User: The target is 3-hydroxyisobutyrate dehydrogenase from Bacillales: MKLGFIGFGEAAFELSVGLKQEGLEKILAHDVMLDHPTFGPQIKERAIQAQVELRSDPEGVLNEVDVVMVAVPADKAYEVSEVLKLHLKKDCIYVDVSASTPVVKQNINKNIQEKKAFFVDAAMLGPLPVYKHKVPISASGNGVDRLIALMTPYGMDITKVSENPGDASAIKLVRSIYMKGVAALYLELLEAAHEFNIEELVLDSISETMDSKSFKETMNRLVTGTSIHALRRSIELDGSIQMLEASNLNSVMSKAAKNKLERLATFNLKEKFKGQKPNHWLEVIKACKEENTIVRS

The starting minibinder, our first reference, is: MKKITEEEYQDFLDFMNGYAGVDTSAMSKYELAEYYFLFAIGKWSPVYDDSDEIEAILDAFPEWREGVNEVYEQLLNR

Here is the predicted structure of the unmutated complex.
């Protein structure tokens, strides 16, 4: 099996070193920076170190390989696919490991399908200096089963998400909604707790709730309970907002939450669920999607 | 630690803002030092640029913070 890289920076280097250690014999690469006076020597040194054969153009890679991994910056990923499709062979597995968005991955896939090649939207979910070739990869597209069959014998950690390009890349963006959103919420609540000198009491109270059950159980309870209490809970946030504003503290997260719950209240899910909290958050999300479709139509 | 030449620093900034698509004008000098150090030792990639990855790498290899701090001291004089 022959592997190629388009883009031979840190990511492709770390993957190549690990895959070579696992017995993958032939790796080819091309990088547009190869002749750059500063970065070209680094690319060449890495290629020698990893025993990777450099090619002067993408065609020299694509003519020889069964799998091509495209490791370029996110804002270059689509443009690169336009160039590479000119040389892409039928049945080649084109793997895009960039952090480009789901829409970009879908557009790359269109280029790949024109050549009757296989496409993989691959999201790497961890730092390569830590994991190397064993970095957790979430993958979607029509090439995933073939990629798993070829690459997992060499130690790659690939999880199939779906047949739909973009789904794997969406995982990182969806996770970011939570991670960045909750950090912003913590800043708002901690500013208030500090203003009132109640930091420990507030954190102990929240910790008791959040540590008593798993994250998924608590999240499910909050979502399902809020679905039937949205209006009342949005109004209860007025007290928190008034407290923040009276203290000259920013209230943007509390106001956003109030706005979100007001919108949820317009769906009248309490009546739809006959006054009973549903068992699972998915019932809430499906009901919201149904109501949004009615409004748009 | 080796002095960072003006040419090396400018090449780094050009790489970041150009090819990598990472806006350095939004970074503190300490954040720039983190990126520069990891770039210089070949342990950062723009393929999946994420500030969480920079933090995760430096947490996993805390000895690299000494090198970051040395770069930072040099950047303070620019």
């Amino acid at each position: 099996m022959k592997l190629g890289f388009i883009g031979f920076g840190e990511a492709a280097f770390e993957l190549s070193v690990g895959l070579k250690q696992e017995g993958l014999e032939k790796i080819l690469a091309h990088d547009v920076m190869l002749d750059h006076p500063t970065f070209g020597p680094q690319i060449k040194e890495r290629a020698i170190q990893a025993q990777v054969e450099l090619r002067s153009d993408p065609e020299g890679v694509l003519n020889e390989v069964d799998v091509v991994m495209v490791a370029v910056p996110a804002d270059k990923a689509y443009e690169v696919s336009e160039v590479l499709k000119l040389h892409l062979k039928k049945d080649c597995i084109y793997v895009d490991v960039s952090a480009s968005t789901p829409v970009v991955k879908q557009n790359i896939n269109k280029n790949i399908q024109e050549k009757k090649a296989f496409f993989v939207d691959a999201a790497m979910l961890g730092p390569l200096p830590v994991y190397k070739h064993k970095v957790p990869i979430s993958a979607s597209g029509n090439g995933v089963d073939r990629l798993i069959a070829l690459m997992t014998p060499y130690g790659m950690d690939i999880t199939k998400v779906s047949e739909n390009p973009g789904d794997a890349s969406a995982i990182k963006l969806v996770r970011s909604i939570y991670m960045k959103g909750v950090a912003a919420l913590y800043l708002e609540l901690l500013e208030a707790a500090h203003e009132f000198n109640i930091e420990e009491l507030v954190l102990d109270s929240i910790s008791e709730t959040m540590d008593s059950k798993s994250f998924k159980e608590t999240m499910n309870r909050l979502v399902t309970g809020t679905s039937i209490h949205a209006l009342r809970r949005s109004i209860e946030l007025d007290g928190s907002i008034q407290m923040l504003e009276a203290s000259n503290l920013n209230s943007v997260m509390s106001k956003a939450a109030k706005n979100k719950l007001e919108r949820l209240a317009t769906f009248n899910l309490k009546e739809k669920f006959k006054g009973q909290k549903p068992n699972h958050w998915l019932e809430v999300i499906k009901a919201c999607k149904e109501e949004n479709t009615i409004v748009r139509s | 630690m080796k002095k960072i030449t003006e040419e090396e620093y400018q090449d780094f900034l050009d790489f970041m803002n150009g090819y990598a698509g990472v806006d350095t004008s939004a970074m503190s000098k300490y954040e720039l030092a983190e990126y520069y150090f990891l770039f210089a030792i070949g342990k950062w990639s723009p393929v999946y640029d994420d500030s969480d990855e920079i933090e995760a790498i430096l947490d996993a290899f805390p000895e690299w913070r000494e090198g970051v701090n040395e770069v930072y001291e040099q950047l303070l004089n620019r």

Where do they meet?

Model: A binder loop, including V47 and Y48, lies against target A11, A71, V72, V97, M124 and L128. The binder's third helix covers the target loop at P127 and P129, with target K172 and K180 nearby, while its first helix reaches target F39 and P73. These structures and all the binding effects that follow are predictions, not measurements.

User: What does Y48R do?

Model: Predicted binding is essentially unchanged, so the reference stays. Like tyrosine, arginine rests against target M124 and L128, while its hydrogen bond goes to the backbone of G126 instead of L128. This loop position apparently does not need an aromatic ring.

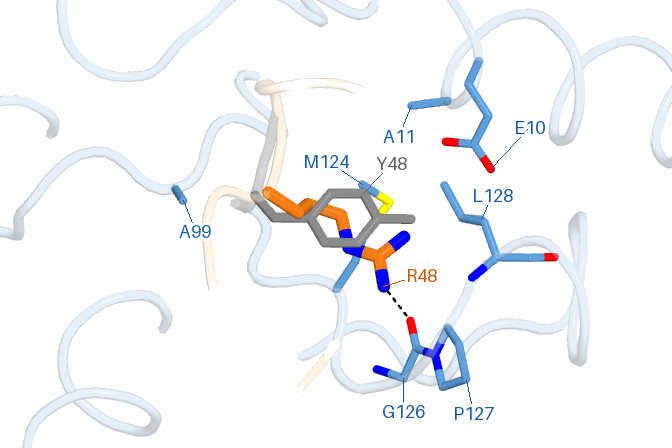
Y48R near target M124, G126 and L128, with the old side chain gray, the new one orange and target residues blue. The close-ups each come from a single predicted structure, whose polar contacts are dashed; the discussion ignores those that don't recur across predictions.

User: And A56E, in the third helix?

Model: Computed binding goes up, making this variant the reference. Glutamate keeps alanine's contact with target P127 and adds a hydrogen bond to Y131, whose hydroxyl suits a carboxylate. That bond plausibly explains the gain, though binder D50 also switches its salt bridge from target K172 to K180.

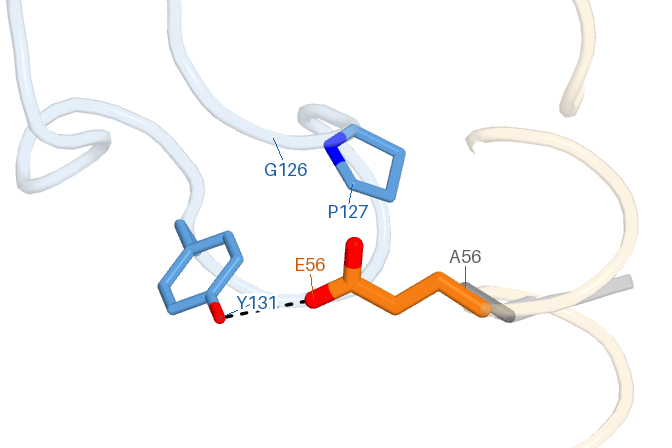
A56E with target G126, P127 and Y131.

User: How about A20M, in the first helix?

Model: Predicted affinity decreases sharply, and the mutation is dropped. Alanine only grazes target P73 and D75, and methionine merely brushes P73. Neighbouring binder Y19 loses its backbone hydrogen bond to target K76, so the longer side chain may displace this stretch of helix.

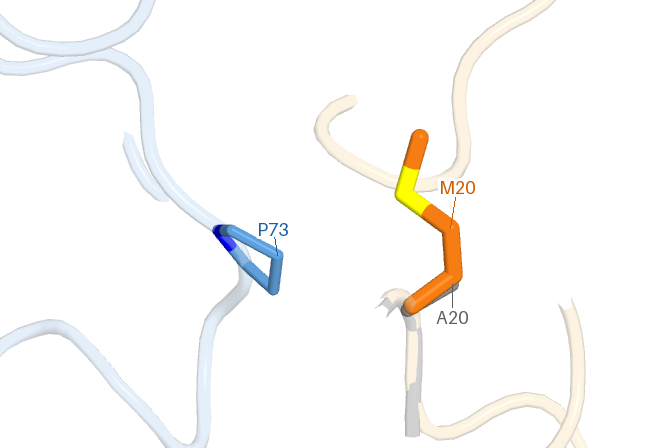
A20M beside target P73.

User: What happens with K43R?

Model: By the model, it is less likely to bind, so lysine stays. Both residues, in the binder's loop, form a salt bridge with target E14 and lean on P129. Binder V47 and Y48 even gain contacts, leaving the decline unexplained.

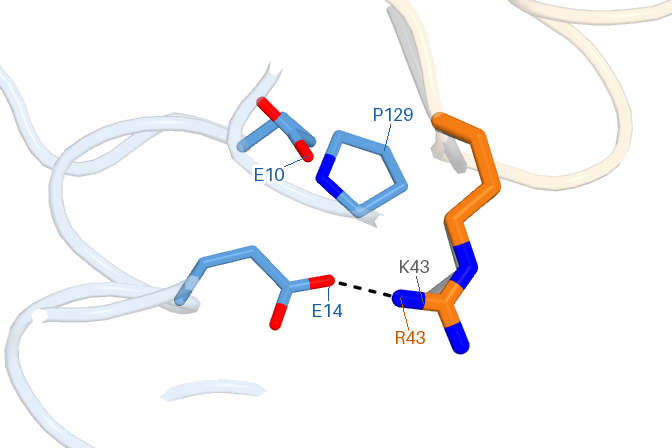
K43R with target E10, E14 and P129.

User: And S45R+D49E, both in that loop?

Model: Computed binding goes down steeply, and neither is kept. Serine sits against target E10 and A11, whereas arginine turns to G9 and a salt bridge with D31. Binder D49 hardly meets target A99, and its replacement brings a negative charge near target E10. Binder K43, P46 and E56 also lose contacts. Repulsion or a shifted loop could be responsible, but the two mutations cannot be separated.

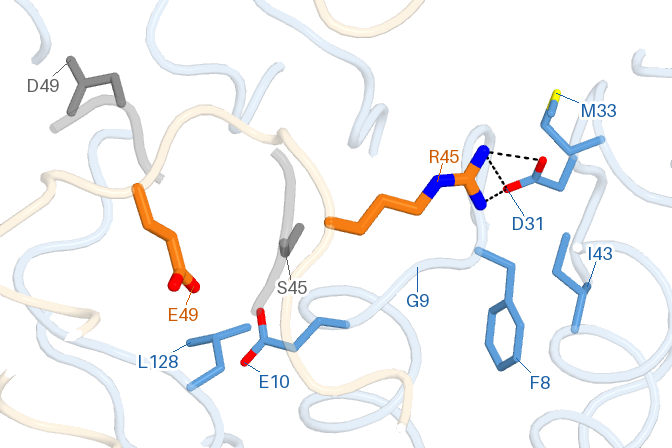
S45R+D49E with target G9, E10 and D31.

User: What about V47Y+D50Q?

Model: Predicted binding is reduced, so the reference stands. Valine nestles against target A11, A71 and V72, but tyrosine only skims A11 and A99, suggesting that the ring does not fit. Uncharged glutamine gives up D50's salt bridge to target K180 and finds no lasting partner. Either loss could matter.

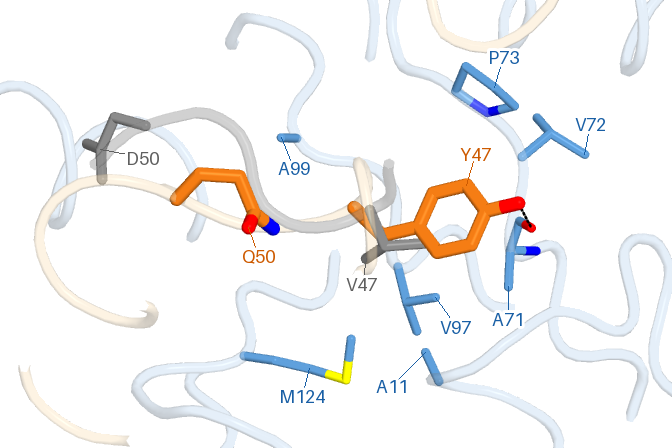
V47Y+D50Q with target A11, A71, V72 and A99.

User: How does Y48L+I57G fare?

Model: Predicted affinity decreases, and the pair is discarded. Leucine trades tyrosine's hydrogen bonds with target E10 and L128 for nonpolar contacts with A11, V97, M124 and L128, plus a backbone bond to K172. Glycine removes isoleucine's packing against target P127 and P129, and binder E56 loses its bond to target Y131. Glycine may also loosen the third helix, though its share is unknown.

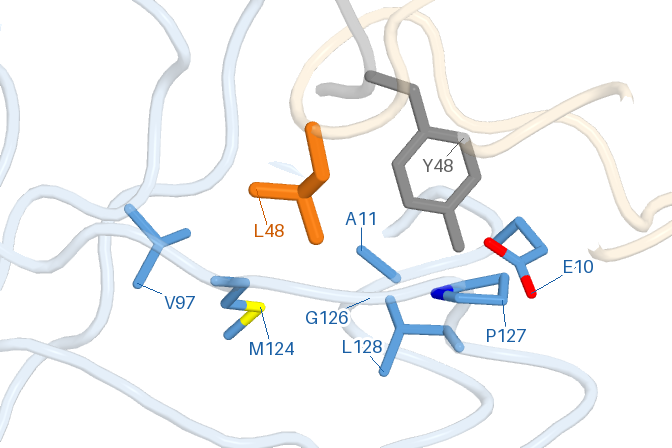
Y48L with target A11, V97, M124 and L128.

User: And S45D?

Model: Computed binding holds about level, so serine remains. Aspartate keeps the contacts with target E10 and A11, touches G9, and hydrogen-bonds to the backbone of E10 and A11. The cost of burying a charge may offset those bonds.

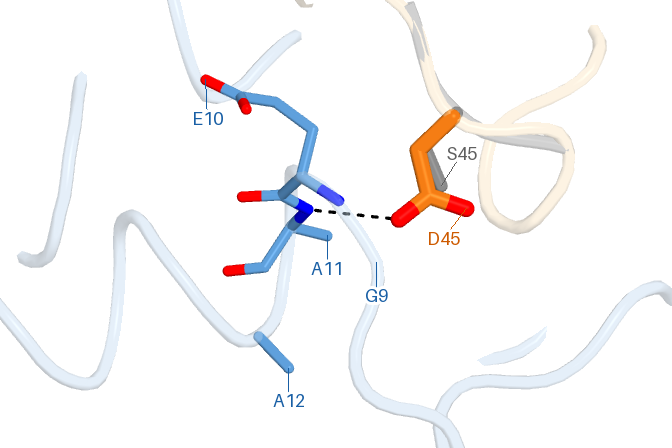
S45D with target G9, E10 and A11.

User: What does D11E+I57T give?

Model: Predicted binding is improved, and both mutations enter the reference. In the first helix, glutamate retains aspartate's hydrogen bond to target T38, and its extra length lets it lie against T38 and F39. Threonine keeps isoleucine's contact with target P129 but not P127. Binder W64 now reaches P129 too, and D50 pairs with target K172 again instead of K180. The added packing may help, but neither mutation can be credited alone.

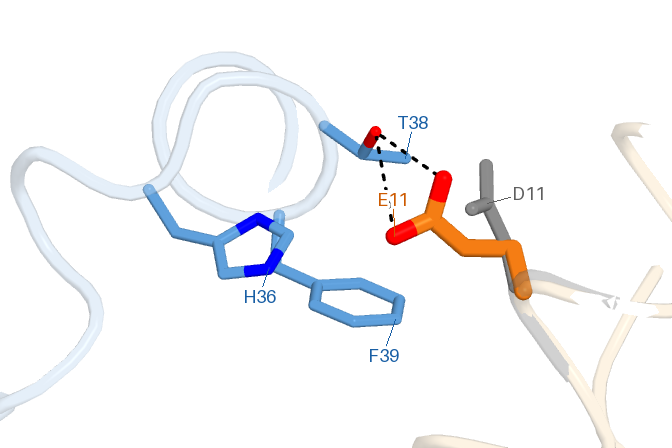
D11E with target H36, T38 and F39.

User: And F15I+D50W?

Model: The model makes this variant far less likely to bind, so it is set aside. In the first helix, phenylalanine spans target M33 and F39, while isoleucine reaches only F39. Tryptophan forfeits D50's salt bridge to target K172 without settling anywhere on the target. Lost aromatic packing and lost charge pairing are both plausible causes.

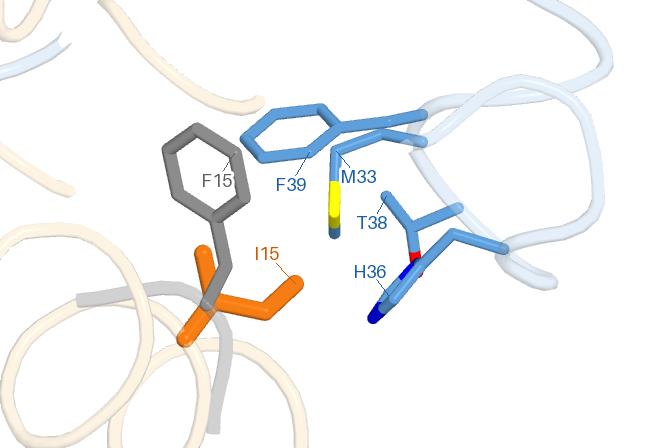
F15I with target M33 and F39.

User: What about W44Y+Y48V?

Model: Predicted affinity increases, and this becomes the reference. Binder position 44 only grazes target E10 with either ring. Valine preserves the packing against target M124 and L128 but loses tyrosine's hydrogen bonds with G126, L128 and K172. Binder G42 gains a backbone bond to target R46, yet V47 loses one to target A99, and D49 approaches the like-charged target E10. These contacts do not explain the gain or show which mutation supplies it.

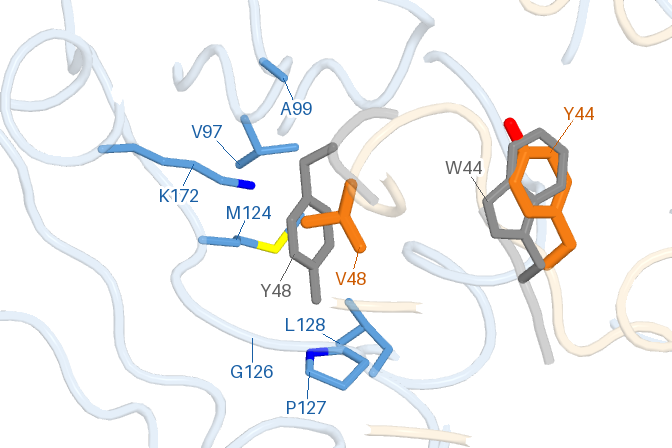
W44Y+Y48V with target M124, G126, L128 and K172.

User: How does G18Y do?

Model: Predicted binding is about the same, so glycine stays. This first-helix position goes from skimming target K76 to making a backbone hydrogen bond with it. The ring finds no packing partner on the target, which may be why it adds nothing.

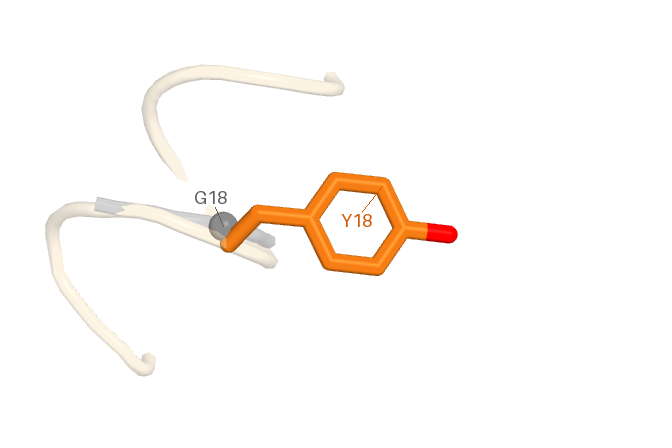
G18Y, with no target residue close enough to be drawn.

User: And V47L?

Model: Computed binding goes down, and valine is retained. Leucine still meets target A71 and V72 but exchanges V97 for A11 and M124, while binder P46 comes away from target P73. Taken with the tyrosine variant, this suggests that the pocket prefers a compact side chain.

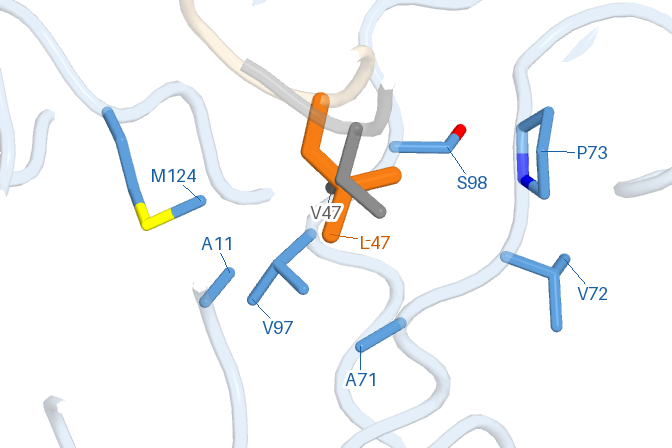
V47L with target A11, A71, V72, V97 and M124.

User: What happens with E11T+D52L?

Model: Predicted affinity decreases, leaving the reference as it is. The shorter threonine still touches target F39 but loses the packing and hydrogen bond at T38. In the third helix, leucine can only rest against target K180, where aspartate forms a salt bridge. Binder D50 takes over that pairing, apparently without making up for the combined changes.

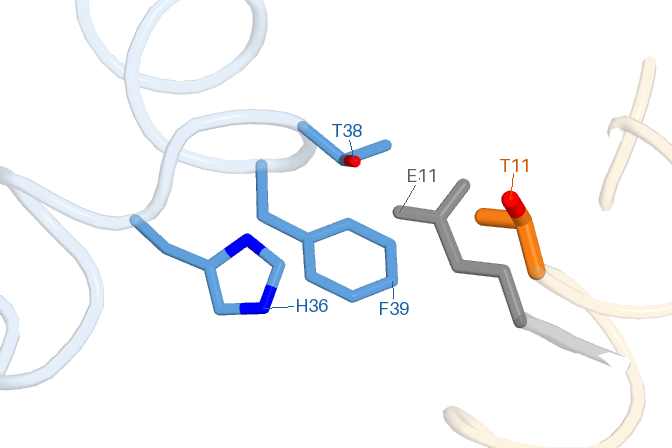
E11T with target H36, T38 and F39.

User: And F15T+A20V?

Model: It is less likely to bind, according to the model, and is not adopted. Threonine still meets target F39, and valine, like alanine, just brushes P73 and D75. Binder Y19 shifts from target M33 toward V32 and K76, and E56 loses its bond to target Y131. Both new residues branch near the backbone, which helices tend to dislike, so either may disturb the first helix.

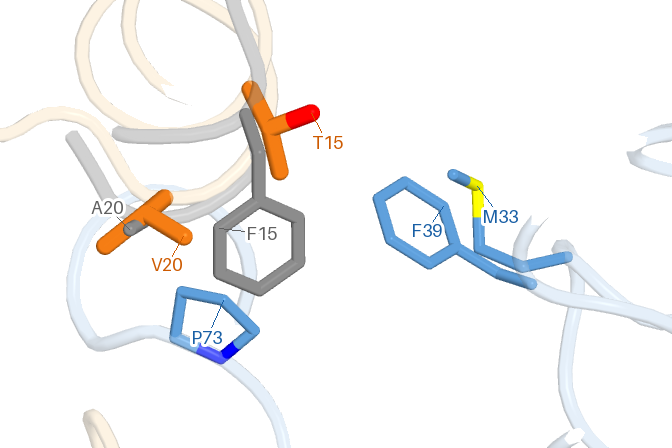
F15T+A20V with target M33, F39 and P73.

User: What about E11G+F61L?

Model: Predicted binding is reduced, so neither carries forward. Glycine loses glutamate's hold on target T38 and scarcely reaches F39. Leucine, in the loop after the third helix, only skims target P129, where phenylalanine packs, and binder K43 loses that proline too. Smaller side chains seem to leave both patches poorly covered.

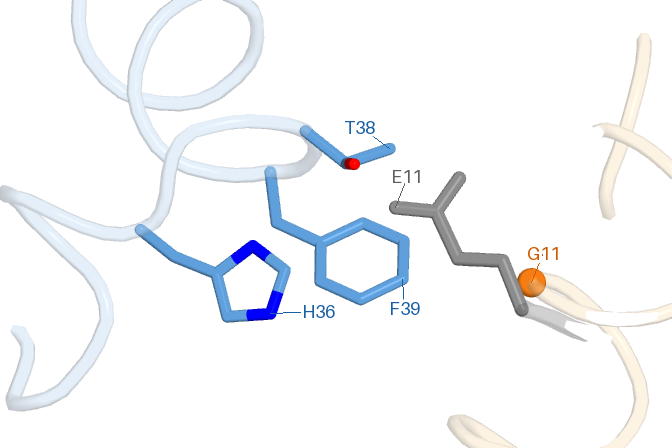
E11G with target H36, T38 and F39.

User: Which design comes out best overall?

Model: D11E+W44Y+Y48V+A56E+I57T, whose predicted binding is greatly improved over the start, with a confidently modelled interface. Its sequence is: MKKITEEEYQEFLDFMNGYAGVDTSAMSKYELAEYYFLFAIGKYSPVVDDSDEIEETLDAFPEWREGVNEVYEQLLNR

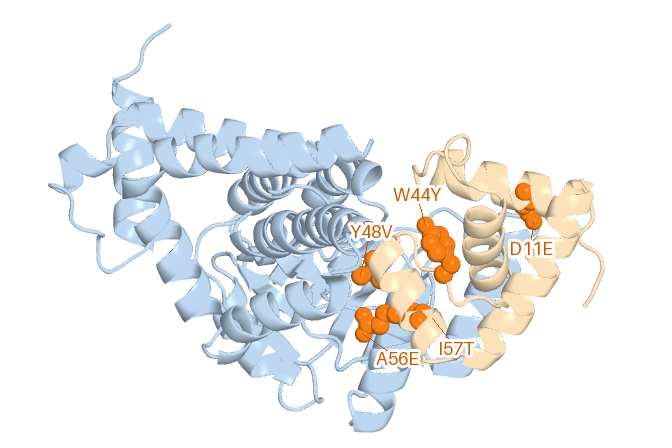
The final complex, with the target pale blue, the binder pale orange and side chains that differ from the start as orange spheres.

User: So what does this target want from a binder?

Model: The predictions favor a compact, nonpolar binder V47 against target A71, V72 and V97. Position 48 is more flexible, covering target M124 and L128 with tyrosine, arginine or, alongside Y44, valine. They also favor glutamate at 56 for target Y131, lysine at 43 for target E14, and a small residue at 20.

Paired mutations give less certain support for glutamate at binder position 11 against target T38, phenylalanine at 15 and 61 against target F39 and P129 respectively, threonine at 57 against P129, and acids at 50 and 52 near the target's lysines.

The predictions argue against larger residues at binder positions 20 and 47, arginine at 43, the S45R+D49E pair, and probably glycine at 11 or 57. Extra hydrogen bonds alone, as with S45D and G18Y, need not raise predicted affinity.